Biochemist: The target is a WYL domain-containing protein from Rhodospirillales, possibly just one domain of it: MARKPIELGQRFRGVENPRSLWEVEFLYTDGHGVPHARLRNLTTRVDSRTYSCDVIADPRRFRQVELETAE

The starting design is an 87-residue minibinder: SIYKKVEKILEELEKKKSISFSSLEKALQNIVFLVHDTLPSPNHEAHYKITPKSDGTFAVRLKIITNNGKDVRIFRRKFPAAKKKLQ

Predicted complex (target, then binder):
């Protein structure tokens, strides 16, 4: 999996709990130059989790939900 | 330590008469900023959940995960919830 830019509005399902759909709501880069994203649980909307973008890109943790899979 | 700073911030938040979901989330996000700036990245994750309870509070669980997932520190607090606004 090539490294991918994490962008606002991208959606993910957690591998451990795939019923939950998460959306990138906030992005920032910390003082060490590491990018992070805050994910919002779209089902409950009360659950937020902030991870480094590398964690979000880890297929053991998340899988990106894409609405168009043609091509 | 960073954990004592986190506890102090949470204690200051507990002094508020009430807090909205968005204000509480902003405060938790600021804690997450502090954690990531203080501890070596990217070995850290910070999770939080803000759960509305039937007794009119938000139950907060803040979880800081270090050492490649092997060390977990959890902070639990309750805050009086401001009523939902229609505006």
């Amino acid at each position: 999996m090539a490294r991918k830019p994490i962008e606002l509005g991208q959606r993910f399902r957690g591998v451990e709990n795939p019923r939950s759909l998460w959306e990138v709501e906030f992005l920032y880069t910390d003082g060490h130059g590491v990018p992070h994203a805050r994910l919002r649980n779209l089902t409950t909307r009360v659950d937020s989790r902030t991870y480094s973008c590398d964690v979000i890109a880890d297929p053991r943790r998340f899988r990106q939900v894409e609405l168009e899979t043609a091509e | 330590s960073i954990y004592k700073k986190v506890e102090k911030i949470l204690e200051e938040l507990e002094k508020k008469k009430s807090i909205s979901f968005s204000s509480l989330e902003k405060a938790l996000q600021n804690i997450v900023f502090l954690v990531h700036d203080t501890l070596p990245s990217p070995n850290h994750e910070a999770h939080y959940k803000i759960t509305p309870k039937s007794d009119g509070t938000f139950a907060v669980r803040l979880k800081i995960i270090t050492n490649n997932g092997k060390d977990v520190r959890i902070f639990r607090r309750k805050f009086p919830a401001a009523k939902k606004k229609l505006q």

How does it sit?

Structural biologist: All the structures and outcomes here come from computation, not experiment. The binder's first strand pairs with the target, A46, Y48 and I50 making backbone hydrogen bonds to target T50, S48 and V46. Its second helix lies across target Y28, H36, R38 and T50, and a loop joins helix to strand.

Biochemist: Binder H47, on the strand, rests against target R49. What does H47→L do?

Structural biologist: It ranks worse than the start, which remains the working design. The mutant cannot be placed reliably on the target, so contacts offer no explanation.

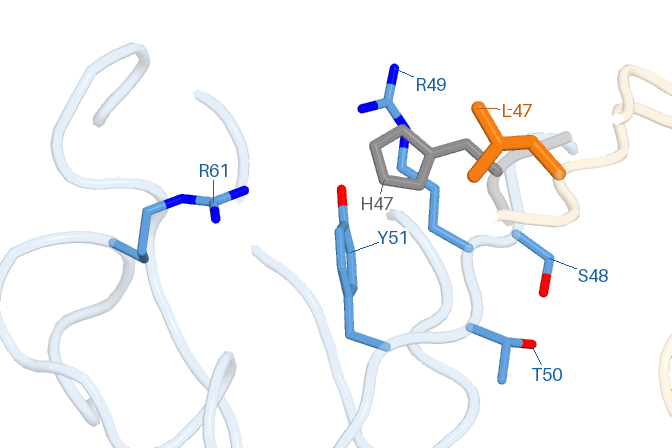
H47→L, old side chain gray and new orange, with target residues including R49 and Y51 in blue. Throughout, dashed lines are the polar contacts of just the one model drawn; the text goes by what most predictions agree on, which may be fewer bonds.

Biochemist: And H36→Y + S41→H? Helix residue H36 hydrogen-bonds to target Y28 and touches target H36 and T50; loop residue S41 has no steady partner.

Structural biologist: The ranking is about level, so neither is kept. Y36 retains only target H36, suggesting the bond to target Y28 is dispensable.

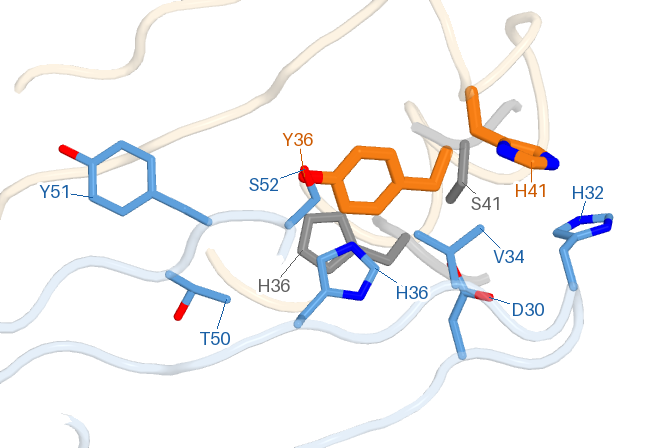
H36→Y + S41→H beside target H32, V34, H36 and T50.

Biochemist: Loop residue P42 grazes target V34 and S52. How about P42→K?

Structural biologist: It roughly ties with the working design and is set aside. K42 leans on target V34 and its backbone bonds to target S52, with no evident benefit.

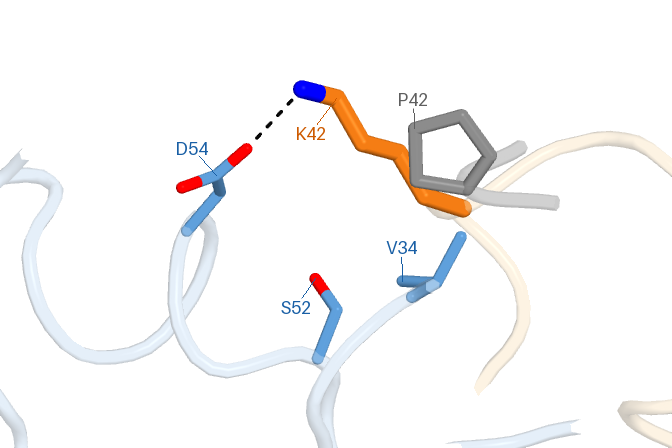
P42→K near target V34, S52 and D54.

Biochemist: On the helix, Q29 hydrogen-bonds to target R38. What of Q29→N?

Structural biologist: That ranks better and becomes the working design. N29 lies against the arginine without the hydrogen bond; perhaps the shorter amide fits there more easily.

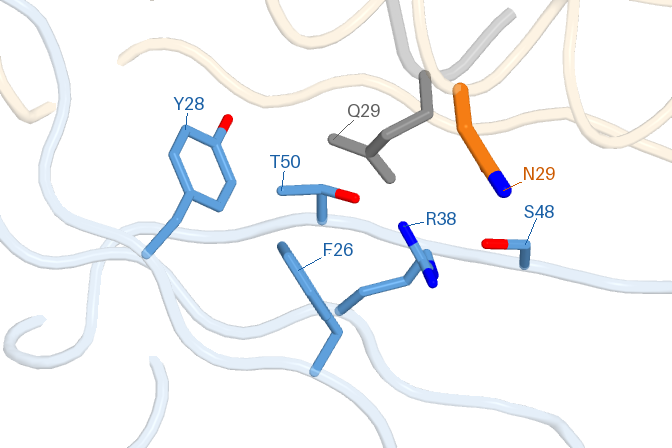
Q29→N with target Y28, R38 and T50.

Biochemist: Take F33→P + Y48→W. Helix residue F33 touches target F26 and Y28, while Y48 lies against its strand partner, target S48.

Structural biologist: The pair scores above the working design, and both carry forward. P33 keeps target Y28, and W48 adds target D47. The broader indole may cover the target strand better, though this mutant cannot apportion credit.

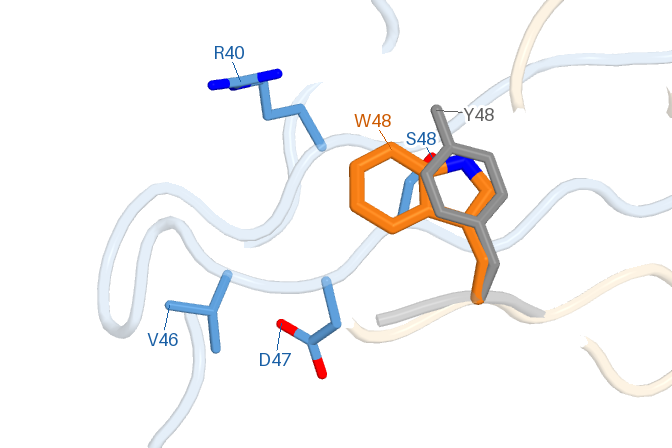
Y48→W beside target V46, D47 and S48.

Biochemist: What about H36→L + L39→F? Binder H36 still meets target Y28, H36 and T50, and loop residue L39 brushes target H32.

Structural biologist: This ranks better, so both stay. L36 sits against target T50, F39 still only brushes target H32, and binder H44 gains a hydrogen bond to target H36. Binder D37 also nears the like-charged target D30. Nonpolar packing or a better-seated loop could explain the gain.

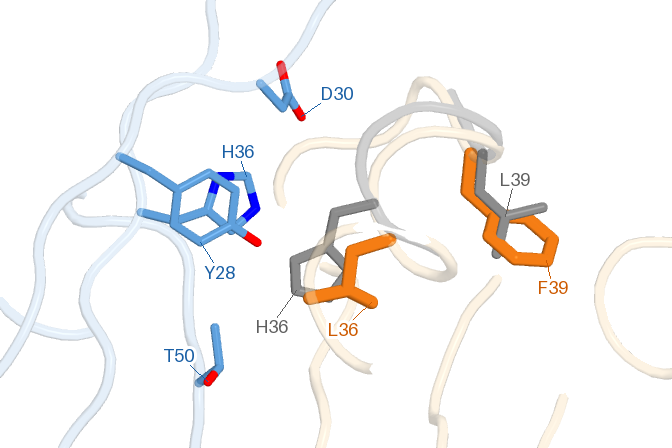
H36→L + L39→F with target Y28, D30, H36 and T50.

Biochemist: Helix residue F21 covers target V46. How does F21→V fare?

Structural biologist: It scores below the working design. Valine hardly reaches that residue, and binder K49 loses it too, so the ring's reach probably matters.

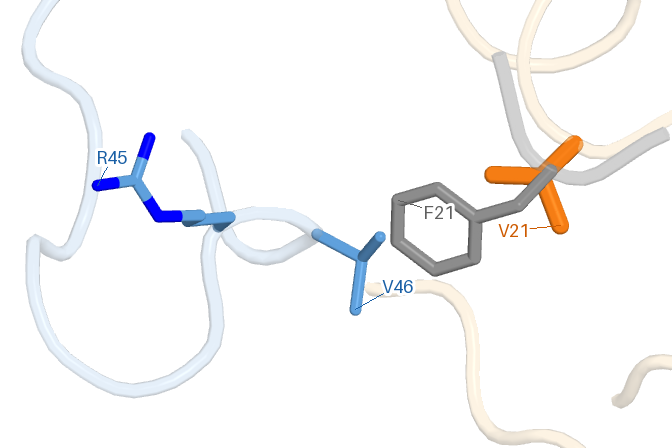
F21→V near target R45 and V46.

Biochemist: And H47→E + W48→Y, where H47 touches target R49 and W48 spans target D47 and S48?

Structural biologist: It ranks far worse. E47 still meets target R49, but Y48 misses target D47 and binder H44 loses its hydrogen bond. Reduced strand coverage may contribute.

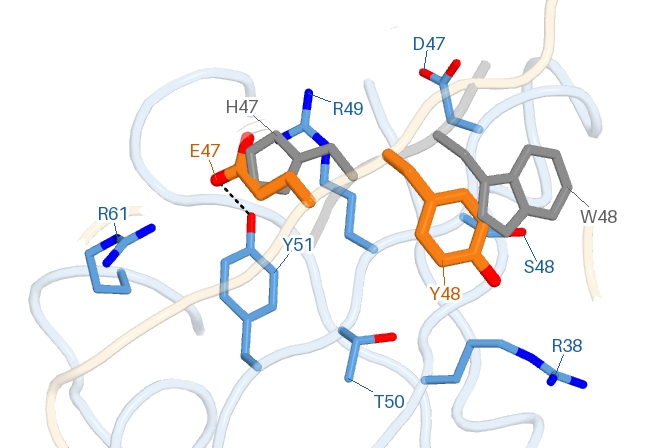
H47→E + W48→Y along target D47, S48 and R49.

Biochemist: Consider L36→Q + E45→V. L36 contacts target T50; strand residue E45 touches target Y51 and forms a salt bridge with target R61.

Structural biologist: That scores far below the working design. Q36 hydrogen-bonds to target H36, while binder H44 ceases to. V45 keeps target Y51 without the salt bridge. Either replacement could be costly.

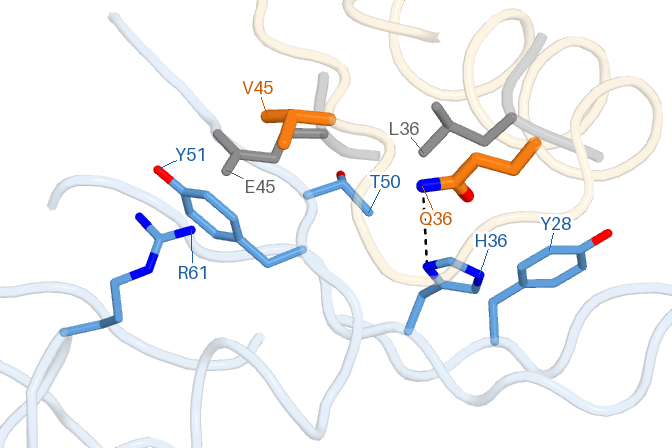
L36→Q + E45→V with target H36, T50, Y51 and R61.

Biochemist: K4, in the binder's first helix, has no lasting target contact. What happens with K4→S?

Structural biologist: It ranks better and joins the working design. S4 has no partner either. Binder S41 gains contact with target V34 and binder P42 loses a backbone bond to target S52, but the contacts leave the improvement unexplained.

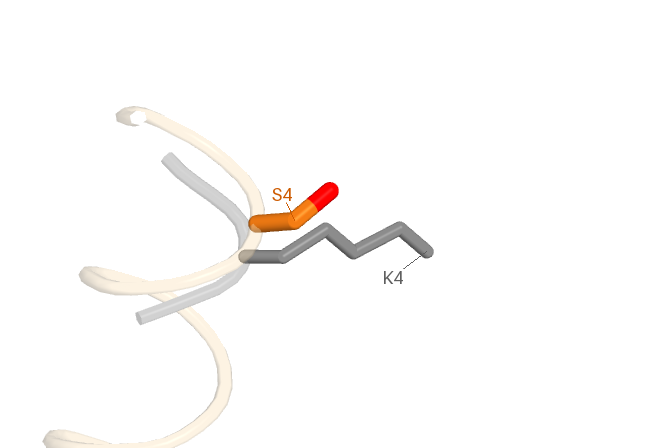
K4→S, with no target residue near enough to draw.

Biochemist: How about H44→N + W48→K? Loop residue H44 touches and hydrogen-bonds to target H36, and W48 covers target D47 and S48.

Structural biologist: The mutant ranks worse. N44 leaves that histidine and only skims target T50 through S52. K48 keeps the strand pairing and adds a hydrogen bond to target S48, but approaches target R40. Lost loop contact and charge repulsion are both plausible costs.

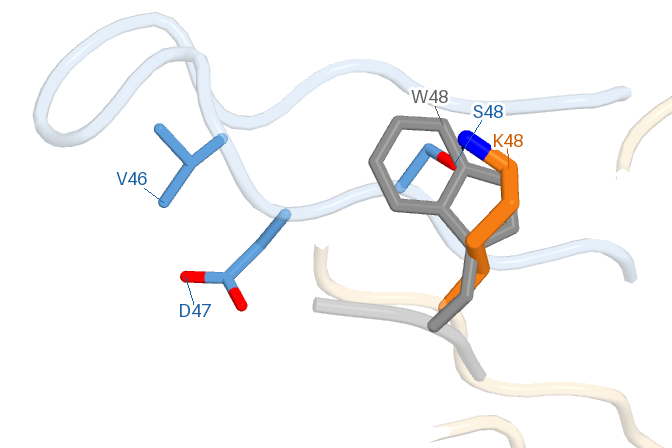
W48→K beside target V46, D47 and S48.

Biochemist: And H44→I + H47→E, replacing the histidines that meet target H36 and R49?

Structural biologist: Together they score below the working design. I44 loses target H36, E47 stays against target R49, and binder L36 shifts from target T50 to target Y28 and H36. H44 may help position both loop and helix.

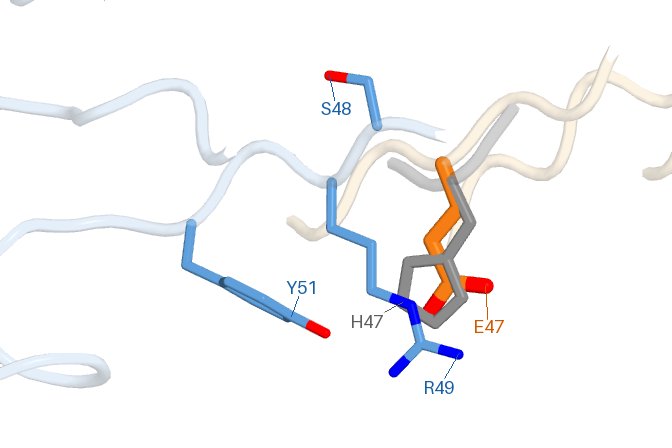
H47→E with target S48, R49 and Y51.

Biochemist: N29→Q + W48→Y restores starting residues where the binder now touches target R38, D47 and S48. What follows?

Structural biologist: It ranks far worse. Q29 still touches target R38, but Y48 lacks target D47, and binder F21 loses target V46. Both reversals probably contribute.

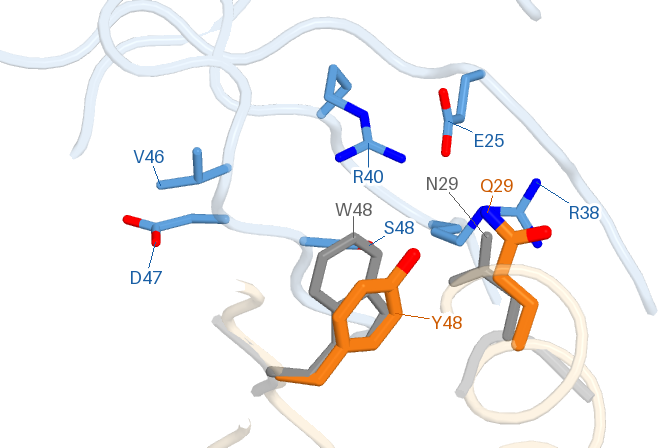
N29→Q + W48→Y near target R38, D47 and S48.

Biochemist: What about W48→N alone, at that same contact with target D47 and S48?

Structural biologist: It scores far below the working design. The backbone bond survives, but the side-chain packing disappears, as does binder F21's contact with target V46. Strand pairing here apparently needs a large side chain's support.

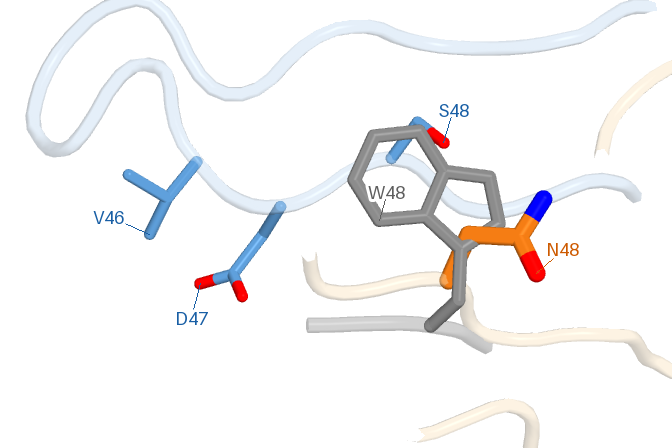
W48→N beside target V46, D47 and S48.

Biochemist: Binder P33 rests on target Y28, and P42 skims target S52 and V55. How does P33→I + P42→Q compare?

Structural biologist: That one ranks worse. I33 keeps target Y28 and Q42 scarcely meets target S52. Binder H44 no longer nestles against target H36, which might account for it.

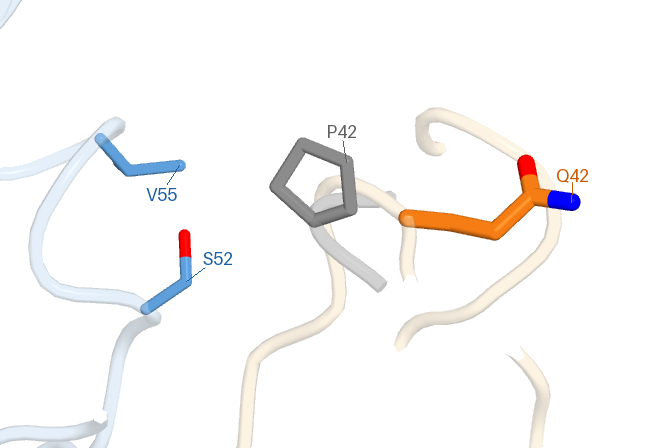
P42→Q near target S52 and V55.

Biochemist: And S41→P + H47→Y? S41 now hydrogen-bonds to target D30 and touches target V34; H47 lies against target R49.

Structural biologist: It scores below the working design. P41 touches target H32 and V34, and Y47 adds target D47. However, proline lacks serine's hydroxyl and binder H44 loses target H36, so the polar losses may outweigh the added packing.

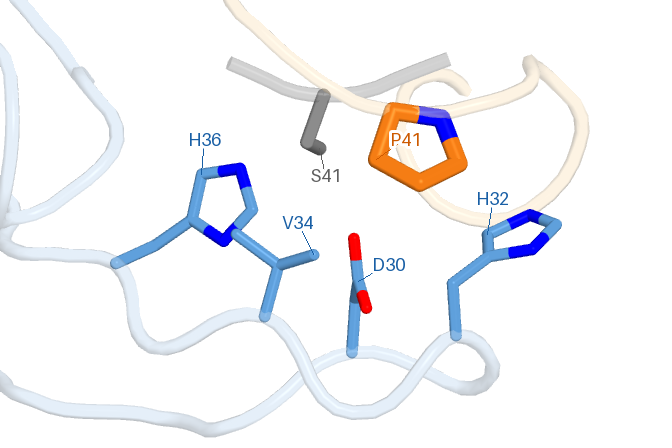
S41→P with target D30, H32, V34 and H36.

Biochemist: What does E45→F do, given the glutamate's contacts with target Y51 and R61?

Structural biologist: It ranks worse. F45 keeps the tyrosine contact but cannot form the salt bridge, and binder H44 loses target H36. The charge pair seems more useful than extra bulk.

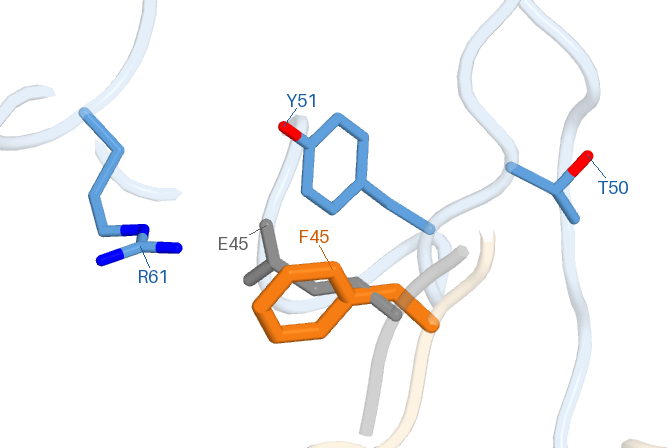
E45→F beside target T50, Y51 and R61.

Biochemist: Take N29→K + E45→D, with N29 against target R38 and E45 against target Y51 and R61.

Structural biologist: This scores far below the working design. K29 puts positive charge against target R38, while D45 touches target Y51 but makes no salt bridge. Repulsion and an acid too short to reach are likely causes.

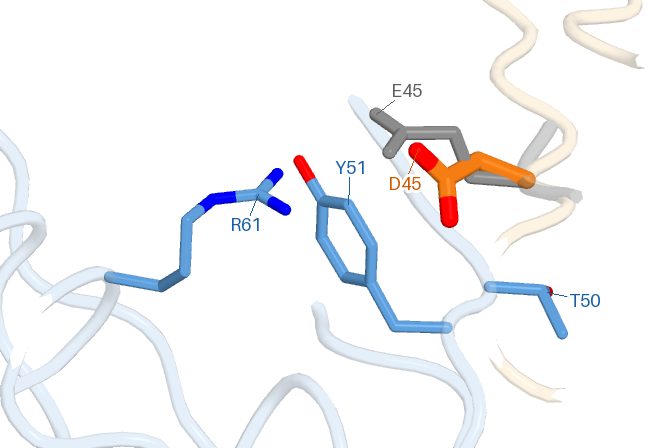
E45→D near target T50, Y51 and R61.

Biochemist: And L36→S + I50→W? L36 touches target T50, and I50 pairs with target V46 through the backbone.

Structural biologist: The pair ranks far worse. S36 loses target T50 and only grazes the surface nearby. W50 keeps its pairing and leans on target V46, but binder K49 loses that valine and binder W48 loses target D47. A gap under the helix or crowding along the strand could be responsible.

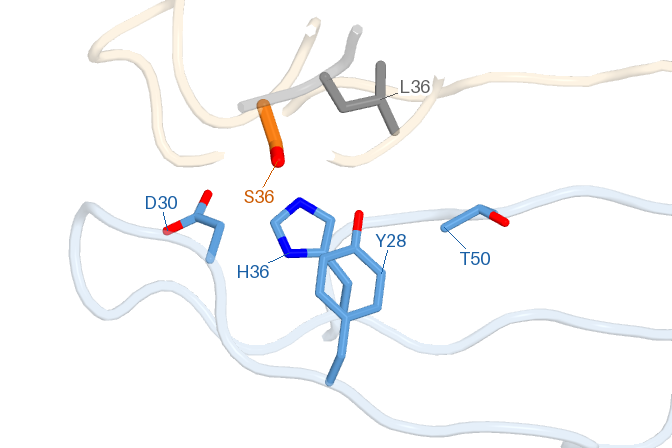
L36→S with target Y28, D30, H36 and T50.

Biochemist: Which design is best overall?

Structural biologist: The one carrying K4→S + Q29→N + F33→P + H36→L + L39→F + Y48→W. It ranks far better than the start, with a confidently predicted interface: SIYSKVEKILEELEKKKSISFSSLEKALNNIVPLVLDTFPSPNHEAHWKITPKSDGTFAVRLKIITNNGKDVRIFRRKFPAAKKKLQ

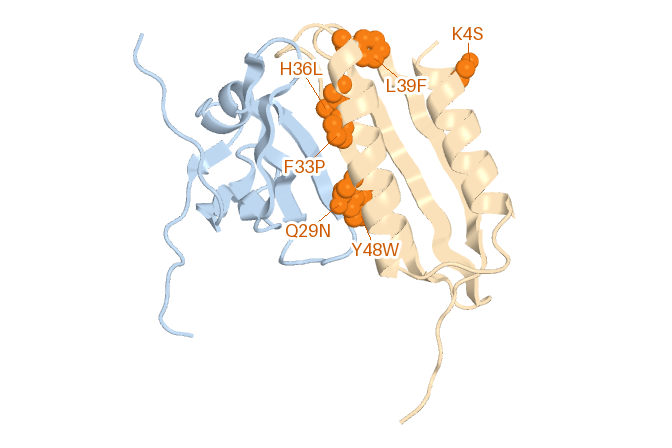
The final complex, target pale blue and binder pale orange, with side chains that differ from the start as orange spheres.

Biochemist: So what does this target want from a binder?

Structural biologist: The predictions favor a strand paired along target V46 to T50, with a broad tryptophan at binder position 48 over target D47 and S48, and glutamate at 45 reaching target R61. On the helix, they favor a large hydrophobe, F21, over target V46 and a short neutral amide, N29, beside target R38. Single replacements support each of these, and histidine over leucine at 47.

Binder L36 against target T50, P33 against target Y28, and the hydrogen bonds from binder S41 and H44 to target D30 and H36 also look useful, though that evidence comes from paired replacements. The predictions argue against shrinking binder residues 21 or 48 and losing the salt bridge at 45. More tentatively, they disfavor serine or glutamine at 36 and positive charge near target R38 or R40.